User: A loop glutamate sits beside a patch of aromatic side chains on my target, a DUF3137 domain-containing protein from Bacteroides acidifaciens. How does my antibody Fv meet that site?

Target: MSNISIINSDRSFAIRFFNFKYNDDSDYNYFQYKLCIENATFKVSTDTYSFVDELYRFRENLISFLRKEIKIIHFAPLEGMWQIKLSWRDAEIISLEGGISDIENIRSSLEFHVFLSIRDLLKTAKELGDFLLLYNKKSI

Starting Fv: VH: QVQLQQSGAELMKPGASVKISCKATGYNITNFFTEWVKQRPGHGLEWIGEILVGRGKTNYNEKFKGKATFTADTSSNTAYMQLSSLTSEDSAVYYCARASIFLAGRERYWGQGTSVTVSS VL: DIKMTQSPSSMYASLGERVTITCKASQDIEKYLSWFQQKPGKSPKTLIYRGSTLADGVPSRFSGSGSGQDYSLTISSLEYEDMGIYYCLQKYKRPYTFGSGTKLEIK

Here is the predicted structure of the unmutated complex.
Amino acid sequence: MSNISIINSDRSFAIRFFNFKYNDDSDYNYFQYKLCIENATFKVSTDTYSFVDELYRFRENLISFLRKEIKIIHFAPLEGMWQIKLSWRDAEIISLEGGISDIENIRSSLEFHVFLSIRDLLKTAKELGDFLLLYNKKSI
Amino acid sequence: QVQLQQSGAELMKPGASVKISCKATGYNITNFFTEWVKQRPGHGLEWIGEILVGRGKTNYNEKFKGKATFTADTSSNTAYMQLSSLTSEDSAVYYCARASIFLAGRERYWGQGTSVTVSS
Amino acid sequence: DIKMTQSPSSMYASLGERVTITCKASQDIEKYLSWFQQKPGKSPKTLIYRGSTLADGVPSRFSGSGSGQDYSLTISSLEYEDMGIYYCLQKYKRPYTFGSGTKLEIK
């Protein structure tokens, strides 16, 4: 039941990552999981995956971004089904842009642009860090 | 519209090398595995391996390590497989296919195949 | 390596007949199994993925079933266009492996 989420301050928009299943196949270490994006108007979900090293890198980037050491984070899976971009709008407000699309022949897509506080993204970084720590304990 | 177009048939001598191309349209090869499959006359299909260009990942079936080498050219959206030290056992039709790990088994798009004939 | 045992290797069937082709895996593959059709001189075409999901544009007379080690492809009412060779493929663990194929001919 471990979840990682990106939720804005008034909880009107959420991205949730859940139902993680670890796979260790040949030279690949990856998670399969579900992604859900929702607000009052829509709720969309898809099955997706991330290599373990991609999640570690995303956490490192979140921390560097929150320290103002980097200005932009791009996070996208290989198949281009969904992606997000985090950037600073000003000293305290974070812009979250992203989209999800159907990569089959139907070519439907959804795009969003919302704002987060530093506290909102700190919560995400903690959730991702706790998730990776739990994974590391079980894999050792 | 997703398509995979392979290079034409090859007649080769034993000991030579051949390079088969697989040009993708309708998607970016950096976002998907490209798989390679061998089909010998009167035999079934064998998975040779895969390349994930966007992550620098390759995986070869042990049977084909040293025989097959995968490369890609992202500017032309084309994957390649080179077969080295050809013998008559390498005579086959070779397919490329677009594949996805998390949608396992969803190999919706196959190339048309490339026939390689090795004769002395 | 996961061995896929496909049967029968060939069969003759009449128009409108129900046809069943089977694949048995040497271990549990958790429904990571696909079925392909290959017509003479053509590349393979995906029919079923994930054990039972019908691929886009595939007629509803095709269905897939099974779990664990045992999987089946069924054609509910055979049509002339269904002649060809049918293969299963497991994508549970690398190296991915195919069944040996089933040649379906109409008498």

Model: That glutamate is E79, and VH N31, VH F32, VH S100 and VH F102 gather around it. Nearby, VH L52 rests on F51 and L78, and VH F33 on Y28, while antibody arginines pair with D25, E54 and E104. All structures and binding effects here come from computation, not measurement. Numbering runs sequentially along each chain, following no antibody scheme, and residues without VH or VL are the target's. Each candidate is compared with the template, the best design so far.

User: What does VH I101->F do?

Model: It is predicted to stabilize the complex. In CDR-H3, the isoleucine only grazes E79. The phenylalanine lies against D25, Y28, Y30, F51 and L78, with a backbone hydrogen bond to E79, so it probably fills an aromatic patch left uncovered before. This candidate becomes the template.

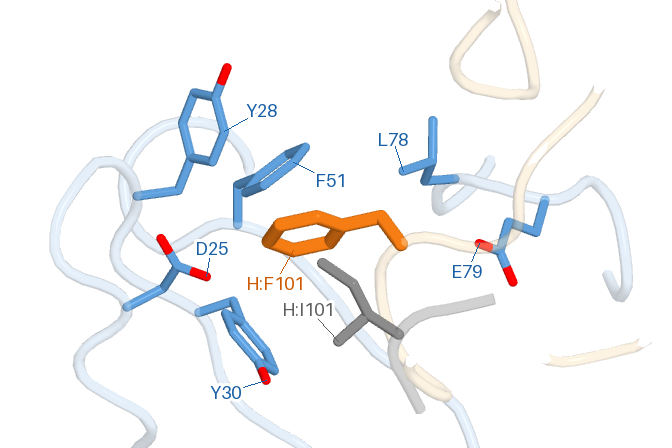
VH I101->F, with the old side chain gray, the new one orange, and target Y28, Y30, F51, L78 and E79 blue. Here and below, any dashes link polar atoms that lie close in one sampled model; the description keeps to bonds found in a majority of the models.

User: And VH G54->A?

Model: The calculation disfavors it. This CDR-H2 glycine has no steady contact, and alanine merely brushes L78, while VH F33 loses L78 and VH K57 loses F51. The methyl may disturb its neighbors for little return. Glycine stays.

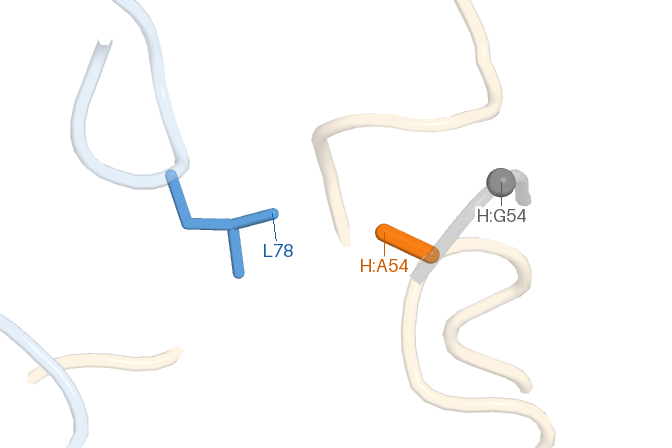
VH G54->A beside target L78.

User: What about VH R55->N?

Model: This is predicted to weaken binding, so it is dropped. The CDR-H2 arginine forms a salt bridge with E54, hydrogen bonds to the A76 backbone and leans on L78. Asparagine just skims F51, presumably lacking the reach and charge for this acidic edge.

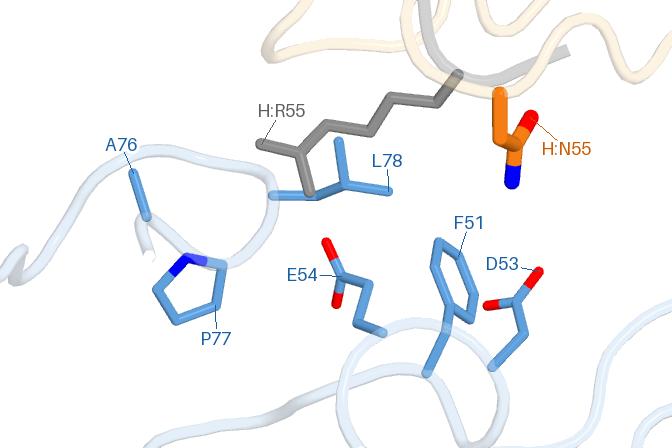
VH R55->N with target F51, E54, A76 and L78.

User: How does VH F32->I + VH S100->D fare?

Model: The predicted effect is strongly negative. In the template, VH F32 of CDR-H1 presses against E79 and VH S100 of CDR-H3 hydrogen bonds to it. The candidate cannot be placed reliably, so its contacts are unknown. Aspartate could repel E79, and losing the ring could also matter. Neither edit is kept.

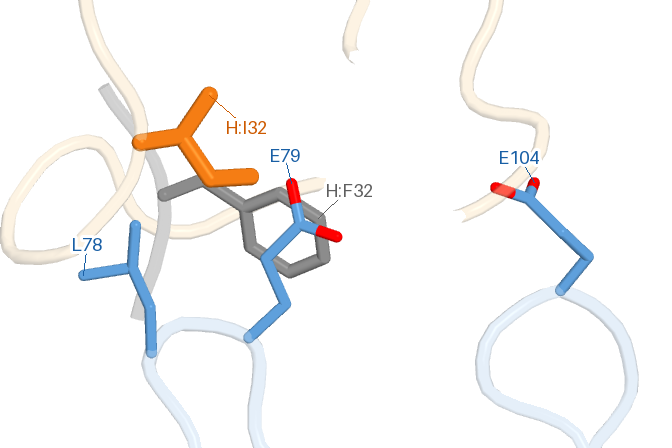
VH F32->I near target L78, E79 and E104.

User: What happens with VH E50->D + VH F101->L?

Model: The pair is predicted to destabilize the complex. In CDR-H2, shortening VH E50 removes a faint touch on Y28. VH L101 keeps F51 and the backbone bond to E79 but gives up D25, Y28, Y30 and L78, and the antibody shifts. Thinner cover of the aromatic patch is a plausible cause, though the edits are not separated. The template stands.

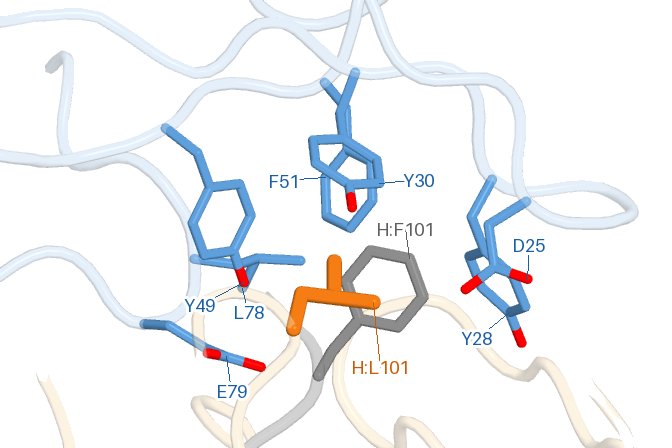
VH F101->L among target Y28, Y30, F51 and E79.

User: And VH F32->V?

Model: It is predicted to be very harmful and is discarded. No dependable pose emerges to compare with the ring's packing on E79. Since the edit comes alone, it suggests that a small, beta-branched side chain is a poor substitute here, perhaps because the ring also supports the loop.

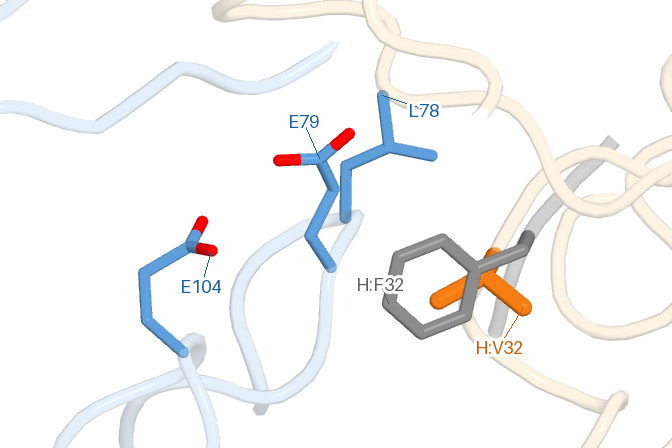
VH F32->V with target L78, E79 and E104.

User: What of VH F32->L + VL D56->Y?

Model: This candidate is disfavored by the calculation. Leucine still meets E79, and the CDR-L2 tyrosine only brushes N105 and R107, where aspartate brushed N105. Elsewhere, VH F33 leaves L78 and VH K57 loses a salt bridge with D53. Either edit could be responsible, and neither carries forward.

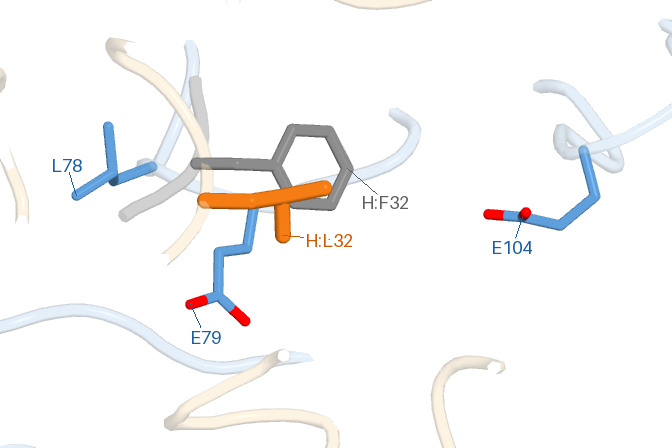
VH F32->L beside target L78, E79 and E104.

User: How about VH F101->V + VH F102->A?

Model: Together they are predicted to weaken binding. Valine touches Y30 and Y49 and retains the backbone bond to E79, but covers less than the ring. VH F102 spans Y30, Y49, F51, L78 and E79, whereas alanine hardly reaches Y30 and Q32. The pose moves, probably because so much nonpolar bulk leaves CDR-H3. The template is unchanged.

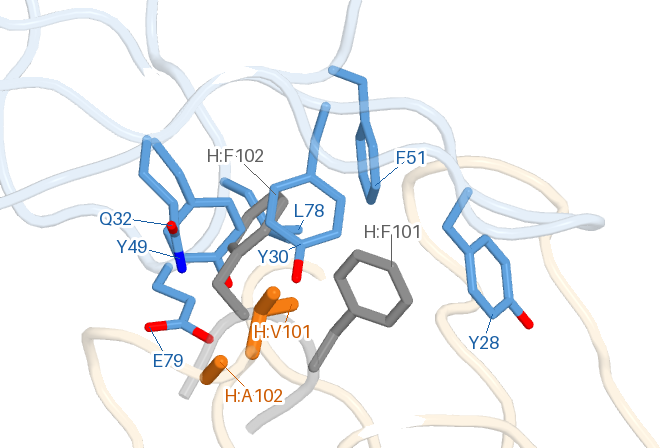
VH F101->V + VH F102->A with target Y30, Q32, Y49, F51 and E79.

User: What does VH F102->M give?

Model: It is predicted to be harmless, with no clear gain. Methionine lies along D47, T48 and Y49, leaving the ring's other partners, while VH F101 picks up Y49. This position apparently does not require an aromatic side chain. The template keeps phenylalanine.

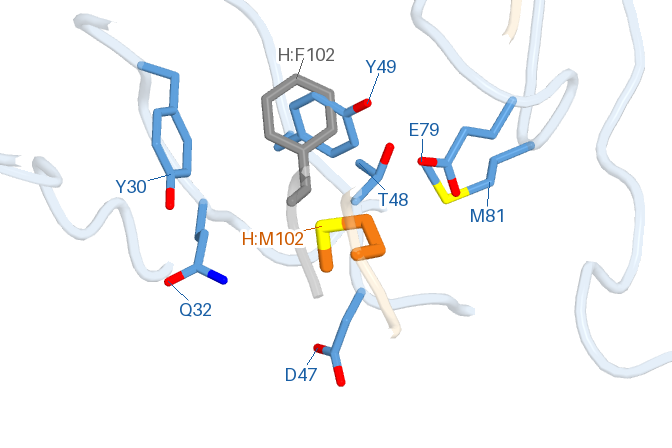
VH F102->M near target D47, T48 and Y49.

User: And VH F33->L?

Model: The predicted effect is positive, and the edit joins the template. Local contacts do not explain it: the CDR-H1 ring sits against Y28, F51 and L78, while leucine scarcely meets Y28. The antibody shifts, however, letting VH R55 pair with D53 and VH F101 reach Y49, although hydrogen bonds to the E79 and A76 backbones go. A smaller residue may allow a better overall fit.

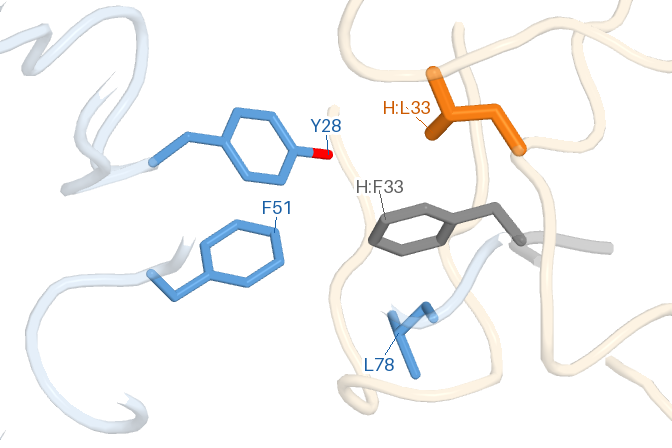
VH F33->L with target Y28, F51 and L78.

User: What comes of VH F32->T + VH F101->I?

Model: The calculation strongly disfavors it, and both edits are dropped. Threonine has only a glancing contact with E79. Isoleucine touches F51, L78 and E79 but abandons Y28, Y30 and Y49, and VH E50 loses its hydrogen bond to Y28. Both edits may contribute, given how beta-branched residues fare at these positions in earlier designs.

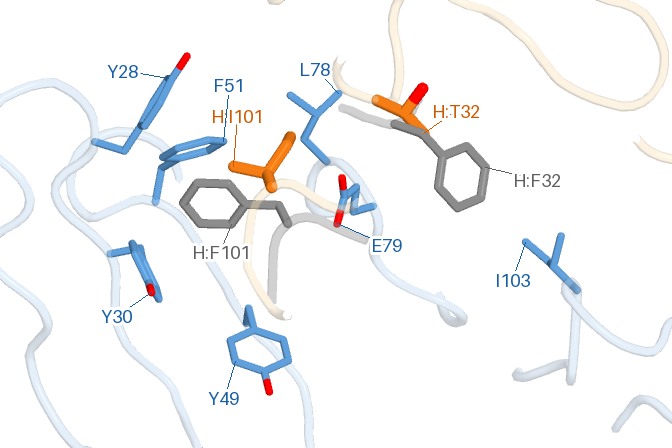
VH F32->T + VH F101->I among target Y28, Y30, Y49, F51 and E79.

User: How does VH N31->H + VH L52->Q do?

Model: It is predicted to be harmful. VH N31 in CDR-H1 rests on L78, which histidine only skims. Glutamine in CDR-H2 contacts F51 as well as leucine's partner L78, but a polar amide may suit those greasy residues poorly. VH S100 also loses its hydrogen bond to E79. The cost cannot be assigned to one edit, and the template stays.

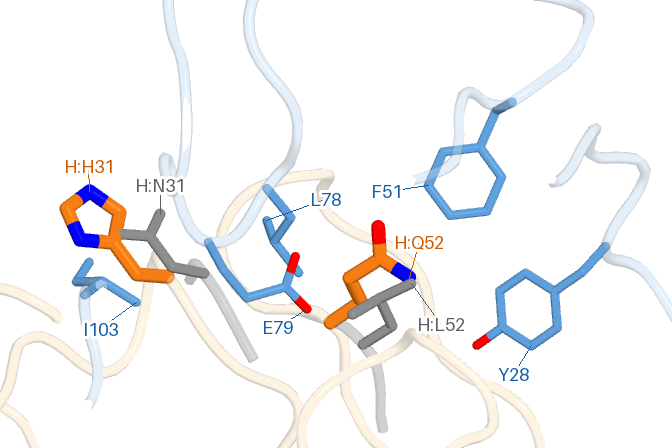
VH N31->H + VH L52->Q beside target F51, L78 and E79.

User: What about VH G54->A + VH K57->Y?

Model: This pair is predicted to strengthen binding, and both are kept. Alanine now settles on L78, which glycine barely reaches, and tyrosine replaces lysine against Y28, where a ring may fit better. Beyond CDR-H2, VH F32 gains I103 and VH R108 bonds to the E104 backbone. Alanine alone is disfavored on an earlier template, so the difference could lie in the tyrosine, the shifted pose or their combination.

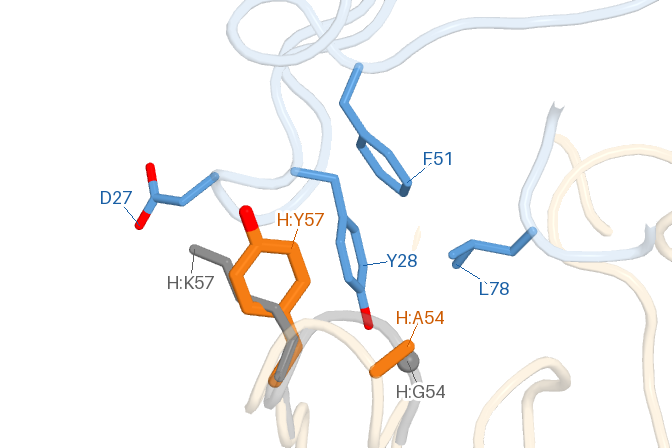
VH G54->A + VH K57->Y with target Y28, F51 and L78.

User: And VH F101->M + VH F102->S?

Model: The calculation favors this candidate, making it the template. Methionine preserves the ring's contacts with Y28, Y30, Y49 and F51 and the backbone bond to E79. Serine keeps D47 and T48 while releasing Y49. Both new residues add backbone hydrogen bonds to Q32, and VH S100 regains its bond to E79. A flexible hydrophobe with a small neighbor may let the loop sit closer, though neither edit earns the credit alone.

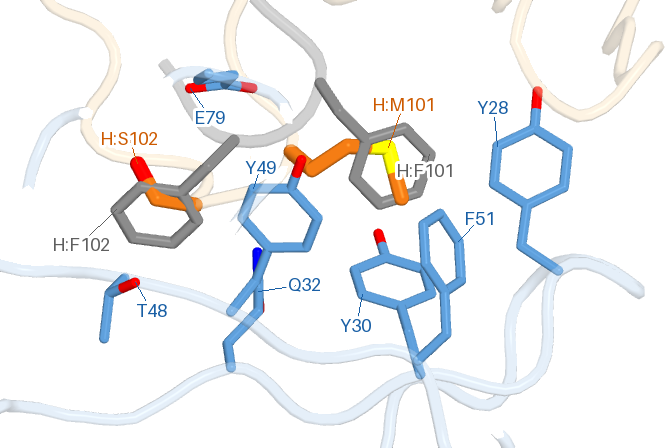
VH F101->M + VH F102->S among target Y28, Y30, Q32, Y49 and E79.

User: What does VL Y32->H change?

Model: The predicted effect is neutral. Either ring in CDR-L1 only grazes K21, so this position seems peripheral. VH Y109 loses its packing against E104 at no evident cost. Tyrosine remains.

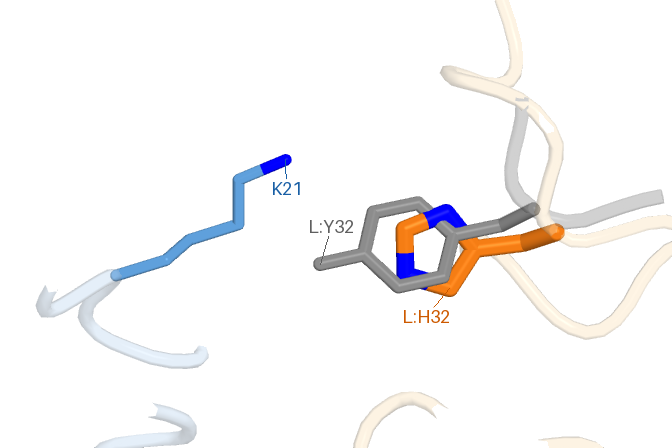
VL Y32->H beside target K21.

User: Which design comes out best, and what does this target want?

Model: The best carries VH F33->L + VH G54->A + VH K57->Y + VH I101->M + VH F102->S. It is predicted to form a far more stable complex than the starting Fv, and its interface is modelled with confidence.

Final Fv: VH: QVQLQQSGAELMKPGASVKISCKATGYNITNFLTEWVKQRPGHGLEWIGEILVARGYTNYNEKFKGKATFTADTSSNTAYMQLSSLTSEDSAVYYCARASMSLAGRERYWGQGTSVTVSS VL: DIKMTQSPSSMYASLGERVTITCKASQDIEKYLSWFQQKPGKSPKTLIYRGSTLADGVPSRFSGSGSGQDYSLTISSLEYEDMGIYYCLQKYKRPYTFGSGTKLEIK

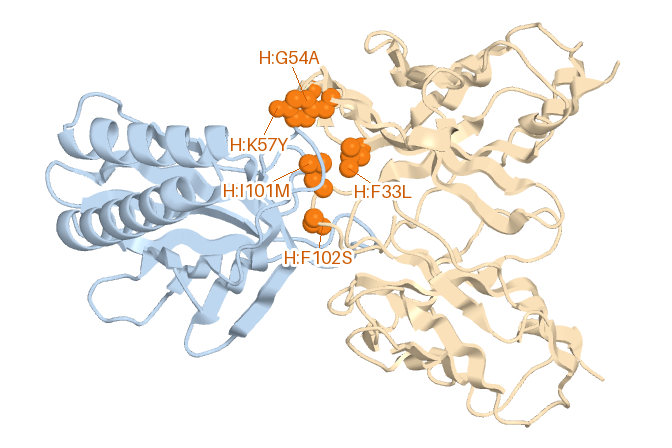
The final complex, with the target pale blue, the binder pale orange and side chains that differ from the start as orange spheres.

The predictions favor broad cover of Y28, Y30, Y49 and F51 by phenylalanine or methionine at VH 101, with VH L52, VH A54 and VH Y57 covering the adjoining surface of L78, F51 and Y28. Around E79, they favor the ring of VH F32 and the small hydrogen bond donor VH S100. VH 33 does better with leucine than phenylalanine, and VH 102 accepts methionine, or serine alongside VH M101. The acidic rim suits long, positive side chains: VH R55, VH R98, VH R106, VL R50 and VL R94 all form modelled salt bridges there.

The calculation argues against beta-branched residues at VH 32 or VH 101 and against a short, neutral residue at VH 55. Less certainly, since the evidence comes from paired edits, it also disfavors an acid facing E79 and a polar side chain at VH 52.